The target is the Saposin B-type domain of mouse Proactivator polypeptide-like 1.

Target sequence: EGAVCHDCVQLISLLQDALESNLTLAEVTVQNQCQSMGPGLAALCENYIHRQFVPAKQTLQGLPPQEVCRKGGFCERES

Starting antibody Fv, numbered sequentially along each chain: VH: QVQLVQSGAEVKKPGASVKVSCKAFGYTFTNYLIHWVRQAPGQGLEWVGWIRPLVGRTNYAQKFQGRVTMTRDTSISTAYMELSRLRSDDTAVYYCARELFLLFLFDIWGQGTMVTVSS VL: DIQMTQSPSSVSASVGDRVTIACRASESIGKYLNWYQQRPGKAPQLLIYAASNLQSGVPSRFSGSGSGTDFTLTINSLQPEDFATYYCQQSYGESYTFGGGTKLEIK

Folding the sequences together gives this model.
Amino acid sequence: EGAVCHDCVQLISLLQDALESNLTLAEVTVQNQCQSMGPGLAALCENYIHRQFVPAKQTLQGLPPQEVCRKGGFCERES
Amino acid sequence: QVQLVQSGAEVKKPGASVKVSCKAFGYTFTNYLIHWVRQAPGQGLEWVGWIRPLVGRTNYAQKFQGRVTMTRDTSISTAYMELSRLRSDDTAVYYCARELFLLFLFDIWGQGTMVTVSS
Amino acid sequence: DIQMTQSPSSVSASVGDRVTIACRASESIGKYLNWYQQRPGKAPQLLIYAASNLQSGVPSRFSGSGSGTDFTLTINSLQPEDFATYYCQQSYGESYTFGGGTKLEIK
Repeated sequence: EGAVCHDCVQLISLLQDALESNLTLAEVTVQNQCQSMGPGLAALCENYIHRQFVPAKQTLQGLPPQEVCRKGGFCERES
Repeated sequence: QVQLVQSGAEVKKPGASVKVSCKAFGYTFTNYLIHWVRQAPGQGLEWVGWIRPLVGRTNYAQKFQGRVTMTRDTSISTAYMELSRLRSDDTAVYYCARELFLLFLFDIWGQGTMVTVSS
Repeated sequence: DIQMTQSPSSVSASVGDRVTIACRASESIGKYLNWYQQRPGKAPQLLIYAASNLQSGVPSRFSGSGSGTDFTLTINSLQPEDFATYYCQQSYGESYTFGGGTKLEIK
């Protein structure tokens, strides 16, 4: 659905930008952003952030946000 | 403990369909993708597709497009894969696996379900 | 689909040896490459993710390297429990694909 896709893209964009600046600030910034999402994605966001944010740096920054969210099943494939 | 438990072995005739189940324990089912991967006897691993349980969105390998349907029932934390118009070369062990979003890896696998297609 | 070519298809080695398994992608996949171990009769288990990161609980004798199209899995000081089949898997594309596998036989 469009709202879930939009929230995912915004989250991934935020994560990618934050990882380029400061890991500690990135975690706090993202945690605050998780709470502004729809109820389903907010819980998933908070769960992933606490457990997988740092290990995912290489695979998080290797694709555009739209592609990451399409691979996650939050966005439709473009064809 | 975190685990995926699959339904039991199936024997089918060509042309039939099979539906394999994969029940999740010890984690929030809707937070993770479920992939299906099969392995014919003595052969390698072959990716079939995935389902996002939260929203029900699916992605199938081209080879299975039109014959595979993946569904889920979130109330019982269970994913399903149905393969139709079975042929003898569909004989395989079918695994479900959990993917970690952002890492794109399969960290927990089901025990596998043997599906045998023979006349 | 991104094709993954794995070599060798099998290798026989002794306990204590160093074994290297290669995996090549048909197009650049960055570091989107995982390695799995499958013991006979068991489901696969994750060893390495993002080309070079060890999964929790995996012995340090396992290591992965590579980026782009060429990747390797190395097992230093081979142990009897390492007798298994090893698969690489790309997760860059829309379809995830596996290499053909490498069967490691301990002499």

Nothing here has been measured: all structures and all effects on binding are a model's predictions.

For heavy-chain L102→I, predicted binding to the target is steady. In CDR-H3, the leucine rests against target I12 and L60 while its backbone hydrogen-bonds to T59. Isoleucine keeps all of this and also reaches target Y48 and A56, but the wider contact brings no advantage. The starting design remains the incumbent.

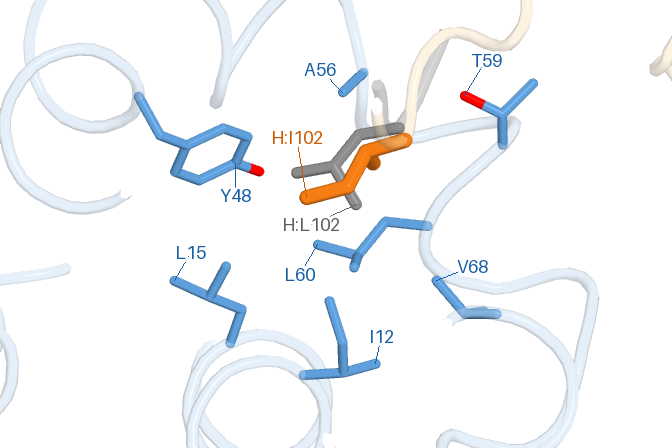
Heavy-chain L102→I, with the old side chain in gray, the new one in orange, and target residues including I12, Y48, A56 and L60 in blue. The close-ups each come from a single predicted structure, whose polar contacts are dashed; only those that persist from model to model count as bonds in the text.

Heavy-chain R52→M appears slightly beneficial to predicted binding. The CDR-H2 arginine hydrogen-bonds to the backbone of target G72 and lies against G73 and F74. Methionine gives up the bond but keeps the packing, which suggests that this glycine-rich loop has no need of a long, charged partner here. The variant becomes the incumbent.

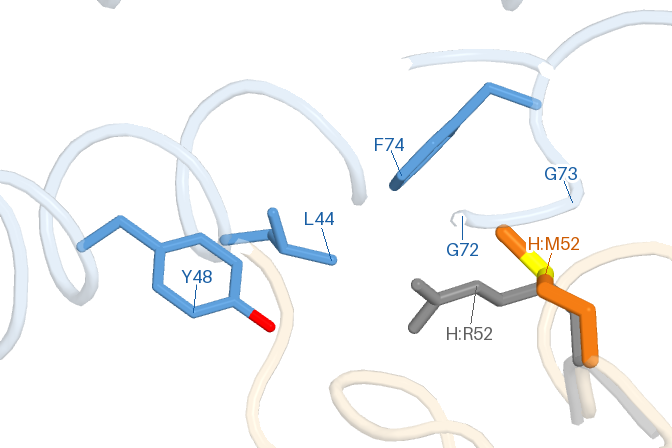
Heavy-chain R52→M beside target G72, G73 and F74.

The modelled interaction between the target and the heavy-chain N31→I + L33→Y + R57→L variant suffers badly. In CDR-H1, I31 adds contact with target N47, and Y33 adds a hydrogen bond to the target's G72 backbone. In CDR-H2, however, L57 touches only target G73, whereas arginine also pairs with E1, bonds to the G73 and F74 backbone and covers C75 and E76. That lost reach is a plausible cause, though the swaps are not separated. None is kept.

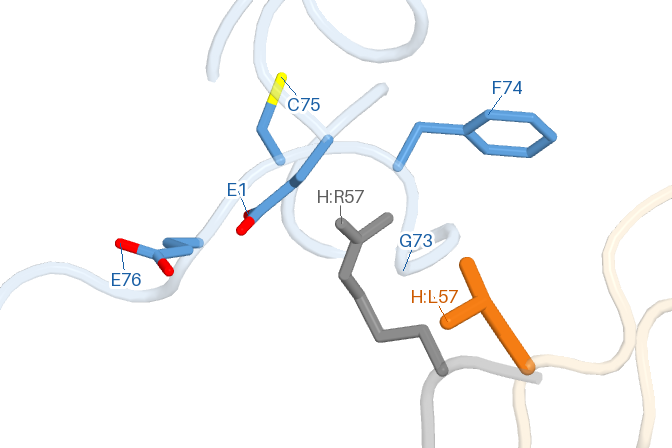
Heavy-chain R57→L with target E1 and the stretch from G73 to E76.

For heavy-chain F101→L + L103→D + light-chain N53→S, predicted binding is lower. Heavy-chain F101 sits among target C8, I12, V68, G72 and F74, and the smaller leucine loses C8, I12 and V68 while picking up L44 and Y48. Heavy-chain D103 gains a salt bridge to target R51 but brings a charge beside nonpolar P55 and A56. Light-chain S53 drops the hydrogen bond to target Q58. Poorer hydrophobic filling may outweigh the new polar contacts, and the incumbent stays.

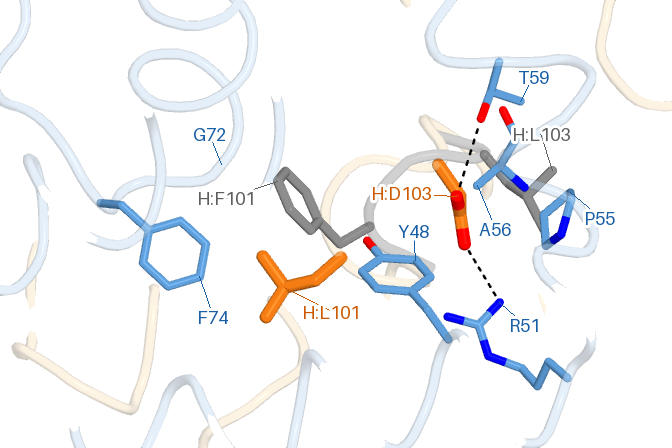
Heavy-chain F101→L + L103→D among target Y48, R51, P55, A56 and F74.

Heavy-chain N31→W + M52→Y + light-chain Y92→N appears strongly detrimental to predicted binding. In the incumbent, heavy-chain N31 meets target L44, heavy-chain M52 meets G73 and F74, and light-chain Y92 meets L63. The variant cannot be placed reliably on the target, so there are no new contacts to interpret. Crowding by the larger heavy-chain side chains is only a guess. The swaps are dropped.

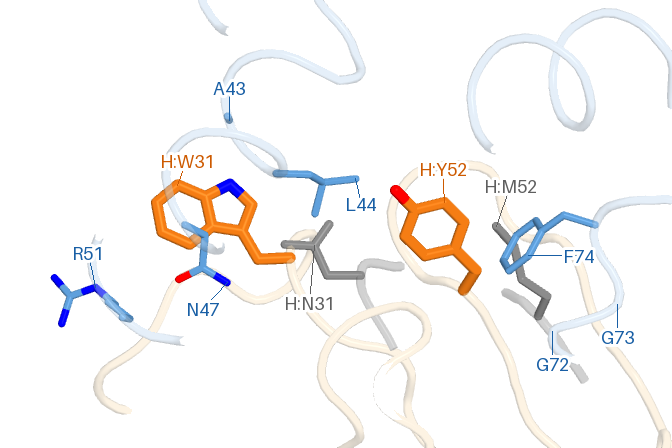
Heavy-chain N31→W + M52→Y with target L44, N47, G73 and F74.

The computed interaction with the heavy-chain Y32→Q + light-chain A50→G + N53→F variant is unaffected. Heavy-chain Q32 loses the tyrosine's hydrogen bond to target N47 and only grazes L44. In CDR-L2, G50 lets go of target Q58, while F53 replaces a hydrogen bond to that residue with packing. Either these contacts matter little or the changes offset one another. The incumbent stands.

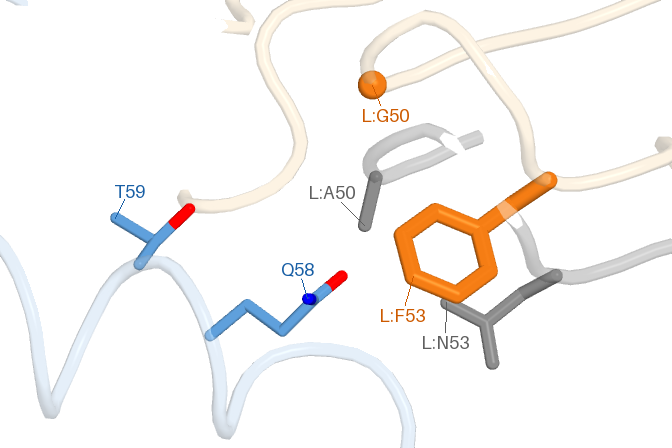
Light-chain A50→G + N53→F near target Q58 and T59.

For heavy-chain L102→I, now alongside M52, predicted binding is lower. Isoleucine keeps target L60 and the backbone bond to T59, but this time it leaves I12 for Q52 and A56. Its branching close to the backbone may make the fit sensitive to its surroundings, since the same swap retains target I12 and is neutral in the starting design. The incumbent is unchanged.

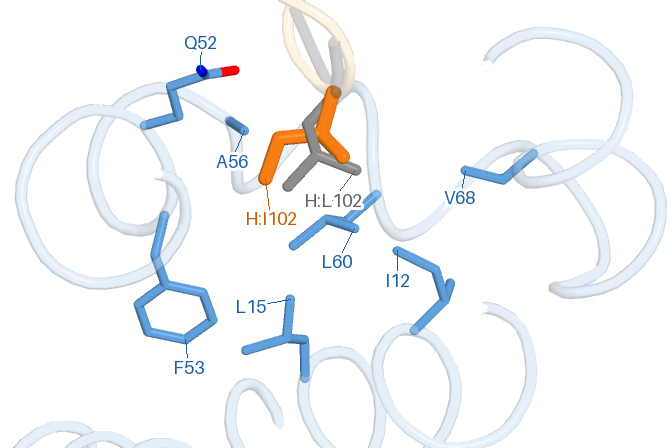
Heavy-chain L102→I among target I12, Q52, A56 and L60.

Heavy-chain F104→W appears inconsequential for predicted binding. The larger CDR-H3 ring keeps target T59 and K71 and extends to V68 and G72. Elsewhere, heavy-chain R57 and N59 lose hydrogen bonds to target F74 and R77, respectively. There seems to be room for tryptophan but no net reward, and phenylalanine stays.

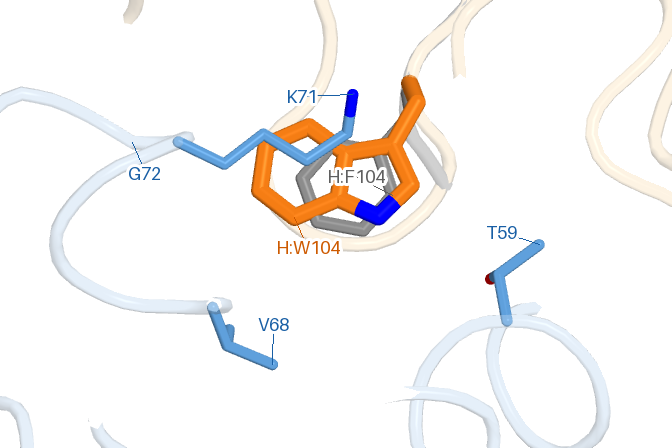
Heavy-chain F104→W with target T59, V68, K71 and G72.

The modelled interaction with the heavy-chain Y32→N + F101→I + light-chain Y92→F variant suffers. Heavy-chain N32 loses the bond to target N47 and finds no stable partner. Heavy-chain I101 touches target Y48 and F74, giving up C8, I12, V68 and G72, while light-chain F92 still meets L63. As with leucine, an aliphatic residue at heavy-chain 101 may underfill the space occupied by the ring, although neither variant isolates that swap. The incumbent holds.

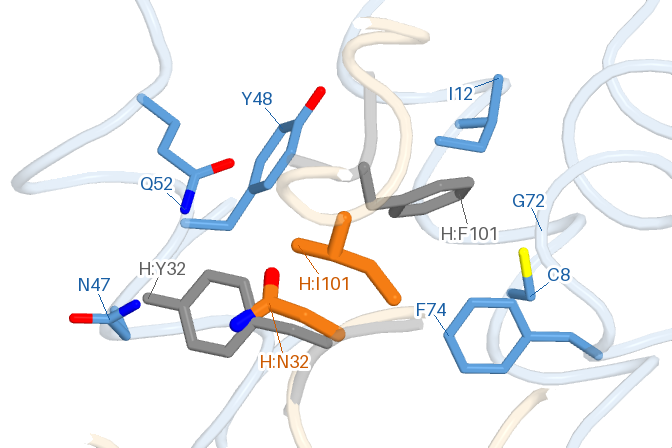
Heavy-chain Y32→N + F101→I with target C8, I12, N47, Y48 and F74.

For heavy-chain L100→E, expected binding is steady. This CDR-H3 leucine only brushes target Q52, whereas glutamate hydrogen-bonds to it and forms a salt bridge with R51. The cost of stripping water from the charged groups may cancel what the pairing earns. The swap is not carried forward.

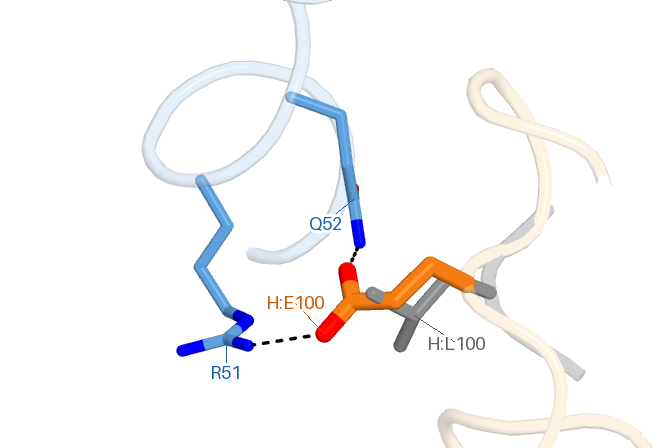
Heavy-chain L100→E beside target R51 and Q52.

Heavy-chain M52→N + light-chain K31→S + Y32→N appears beneficial to predicted binding. Heavy-chain N52 loses contact with target F74 but restores the hydrogen bond to the G72 backbone, without arginine's length or charge. In CDR-L1, S31 remains at the fringe of target Q58, and N32 keeps its hold on target T59 while releasing G62 and L63. Compact polar side chains may suit these stretches of accessible backbone, though no single swap can take the credit. All three enter the incumbent.

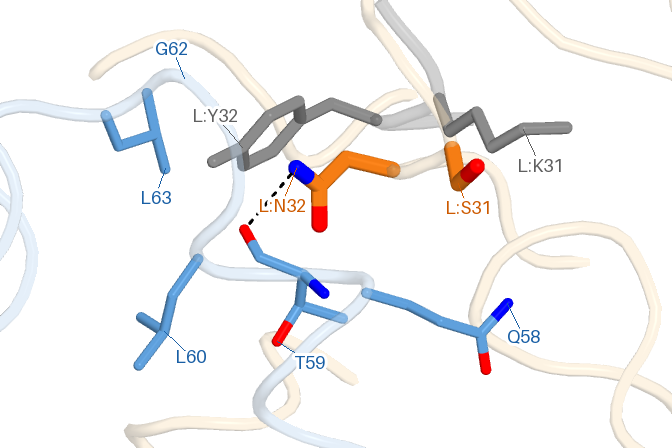
Light-chain K31→S + Y32→N near target Q58, T59, G62 and L63.

The computed interaction with the heavy-chain Y32→M variant suffers severely. The CDR-H1 tyrosine hydrogen-bonds to target N47, while methionine makes no lasting contact. Farther away, heavy-chain R57 loses contacts with target F74 and C75, and heavy-chain N59 loses its bond to R77. The earlier glutamine variant sheds the N47 bond without penalty, so that bond alone is an incomplete explanation; a wider shift of the interface may contribute. Tyrosine stays.

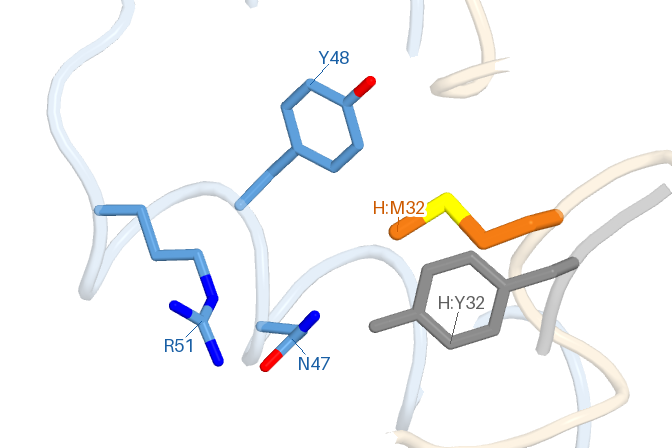
Heavy-chain Y32→M with target N47, Y48 and R51.

For heavy-chain R57→Y + L102→I + L103→Y, predicted binding is higher. Y57 gives up arginine's bonds to the target backbone but lies along F74, C75 and E76. I102 moves from target Y48 and I49 to L44 and L60, keeping its backbone bond to T59. Y103 retains target P55 and A56, adds N47 and R51, and hydrogen-bonds to the Q52 backbone. Tyrosine's broad ring and polar tip plausibly suit these mixed surfaces, but the gain belongs to the whole set, which becomes the incumbent.

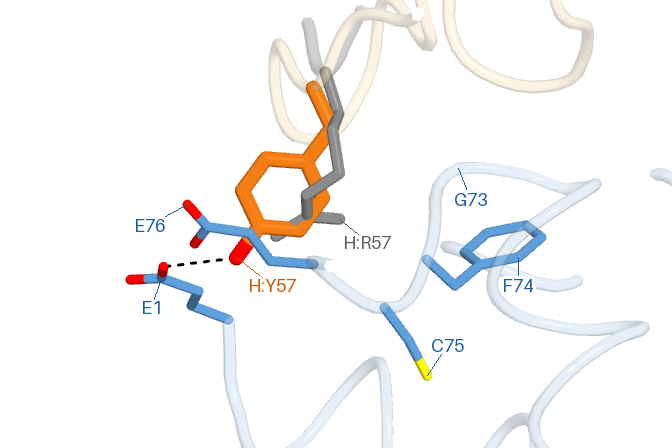
Heavy-chain R57→Y alongside target G73, F74, C75 and E76.

Heavy-chain Y32→K + light-chain A50→Y + Q55→Y appears highly detrimental to modelled binding. Heavy-chain Y32 now rests on target A43 and bonds to E46, and lysine does neither. In CDR-L2, Y50 gains a hold on target Q58 and T59, but Y55 loses glutamine's bond to target R51. CDR-H3 also sheds contacts with target L44 and N47. Removing the heavy-chain tyrosine may contribute, as may the added light-chain bulk. The incumbent stays.

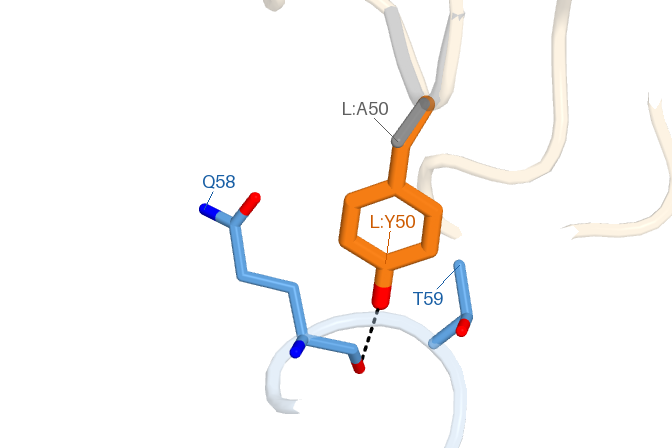
Light-chain A50→Y near target Q58 and T59, with the old binder laid onto the new pose.

The predicted interaction with the heavy-chain L33→Q + Y57→R + light-chain E94→D variant is unaffected. Heavy-chain Q33 keeps target G72 and adds a bond to the K71 backbone, while heavy-chain R57 regains its bonds to the G73 and F74 backbone. In CDR-L3, the shorter D94 loses glutamate's salt bridges with target R70 and R77. Gains and losses may balance, and none of the swaps is adopted.

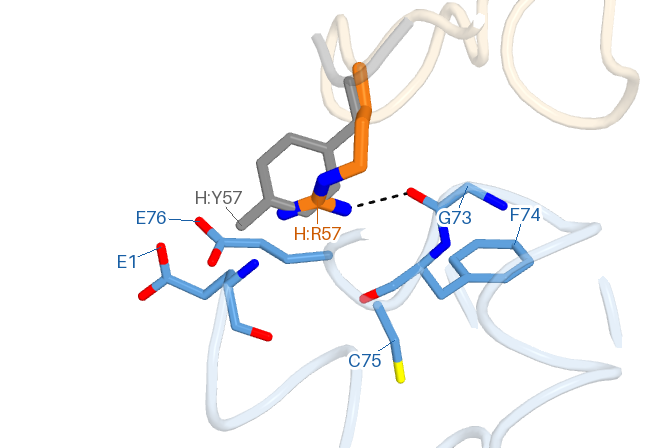
Heavy-chain Y57→R with target E1, G73, F74, C75 and E76.

For light-chain Y49→W, computed binding is steady. This framework tyrosine hydrogen-bonds to target R51 and lies against R51 and P55, whereas tryptophan merely skims P55. The contacts do not explain why the loss costs so little. The incumbent keeps tyrosine.

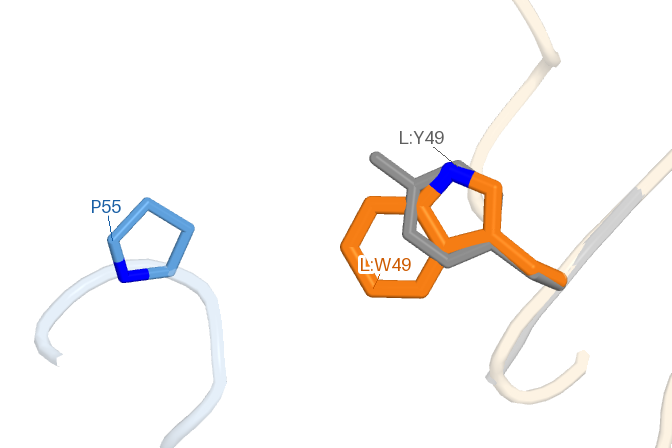
Light-chain Y49→W beside target P55, with the old binder superimposed on the new pose.

Heavy-chain L100→E, made on the present incumbent, appears detrimental to predicted binding. Leucine now lies against target N47 and R51. Glutamate again pairs with R51, but it sacrifices that packing, and heavy-chain Y32 loses target A43 and E46. The swap is probably neutral in its earlier setting because leucine has little to surrender there. Leucine stays.

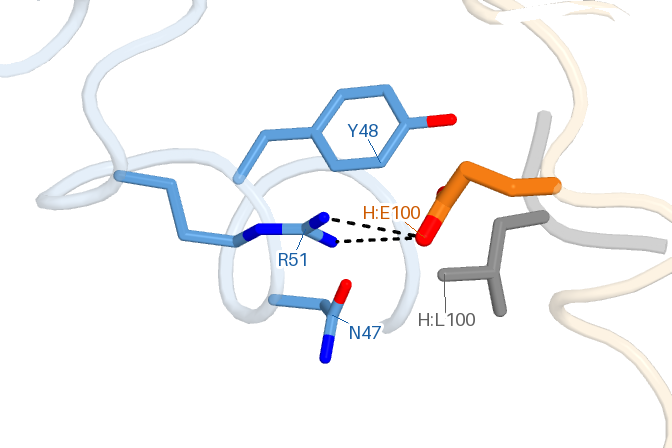
Heavy-chain L100→E among target N47, Y48 and R51.

The modelled interaction with the heavy-chain Y57→R + L100→I + Y103→L variant is unaffected. R57 recovers its bonds to the target backbone and a salt bridge with E1. I100 shifts from target N47 and R51 to Y48 and Q52, and L103 keeps target P55 and A56 while losing N47 and R51. Neither tyrosine seems indispensable in this combination, but the incumbent is not displaced.

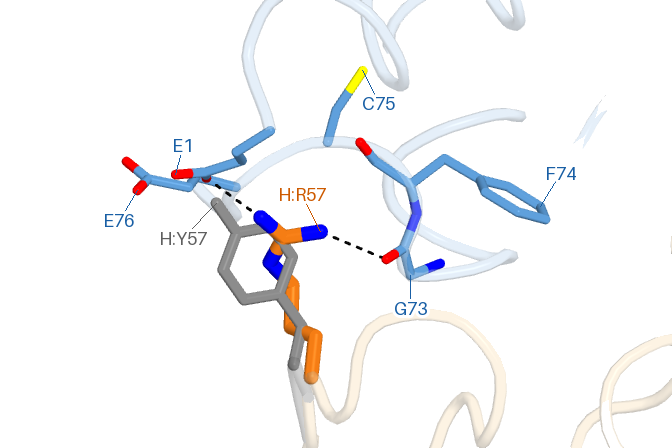
Heavy-chain Y57→R near target E1 and the loop from G73 to E76.

For heavy-chain L33→Q + L54→N + light-chain Y92→F, predicted binding is steady. Heavy-chain Q33 again adds a bond to the backbone of target K71, while N54 in CDR-H2 loosens leucine's contact with target G40. Light-chain F92 keeps target L63 but loses its backbone bond to K71. These small exchanges seem to even out, and the incumbent remains.

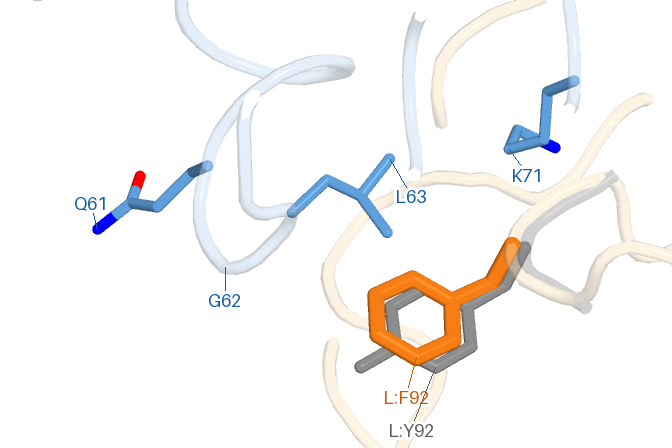
Light-chain Y92→F with target Q61, G62, L63 and K71.

The best design overall differs from the start by heavy-chain R52→N + R57→Y + L102→I + L103→Y + light-chain K31→S + Y32→N. Its predicted binding is far better, and its interface is modelled with confidence.

Final sequence: VH: QVQLVQSGAEVKKPGASVKVSCKAFGYTFTNYLIHWVRQAPGQGLEWVGWINPLVGYTNYAQKFQGRVTMTRDTSISTAYMELSRLRSDDTAVYYCARELFIYFLFDIWGQGTMVTVSS VL: DIQMTQSPSSVSASVGDRVTIACRASESIGSNLNWYQQRPGKAPQLLIYAASNLQSGVPSRFSGSGSGTDFTLTINSLQPEDFATYYCQQSYGESYTFGGGTKLEIK

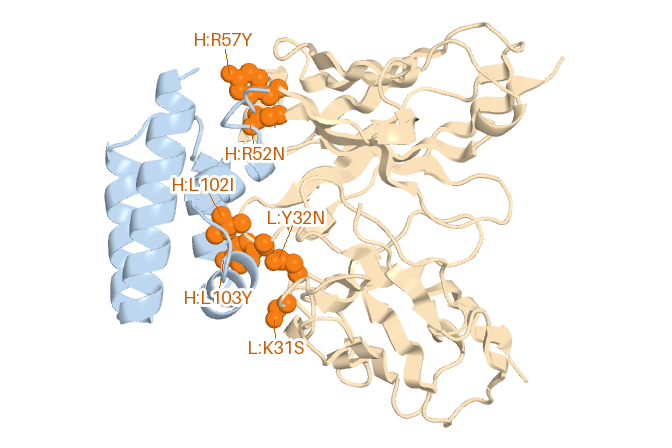
The final complex, with the target in pale blue, the binder in pale orange and the side chains that differ from the start as orange spheres.

The predictions favor a largely hydrophobic CDR-H3 at the center of the interface. Heavy-chain 101 is best left as phenylalanine, reaching target C8, I12, V68 and F74. Heavy-chain 100 and 102 take leucine or isoleucine depending on their neighbors, 103 takes tyrosine or leucine over target P55 and A56, and 104 accepts phenylalanine or tryptophan against target T59 and K71.

Around that core, they favor tyrosine at heavy-chain 32, facing the target helix from A43 to N47. Along the target's G72 to E76 stretch, the preferred combination is a compact asparagine at heavy-chain 52 and a far-reaching tyrosine or arginine at 57. Small polar residues fit at light-chain 31 and 32, while CDR-L3 supplies hydrogen bonds to target K71 and an aromatic ring against L63.

The clearest things to avoid are methionine at heavy-chain 32 and glutamate in place of a well-packed heavy-chain L100, since each lowers predicted binding on its own. Aliphatic residues at heavy-chain 101, leucine at 57, aspartate at 103 and large rings at 31 and 52 are suspect, but only as parts of combined swaps. A new salt bridge to target R51 does not improve predicted binding in the variants that introduce one, so the predictions favor preserving packing over trading it for a charge pair.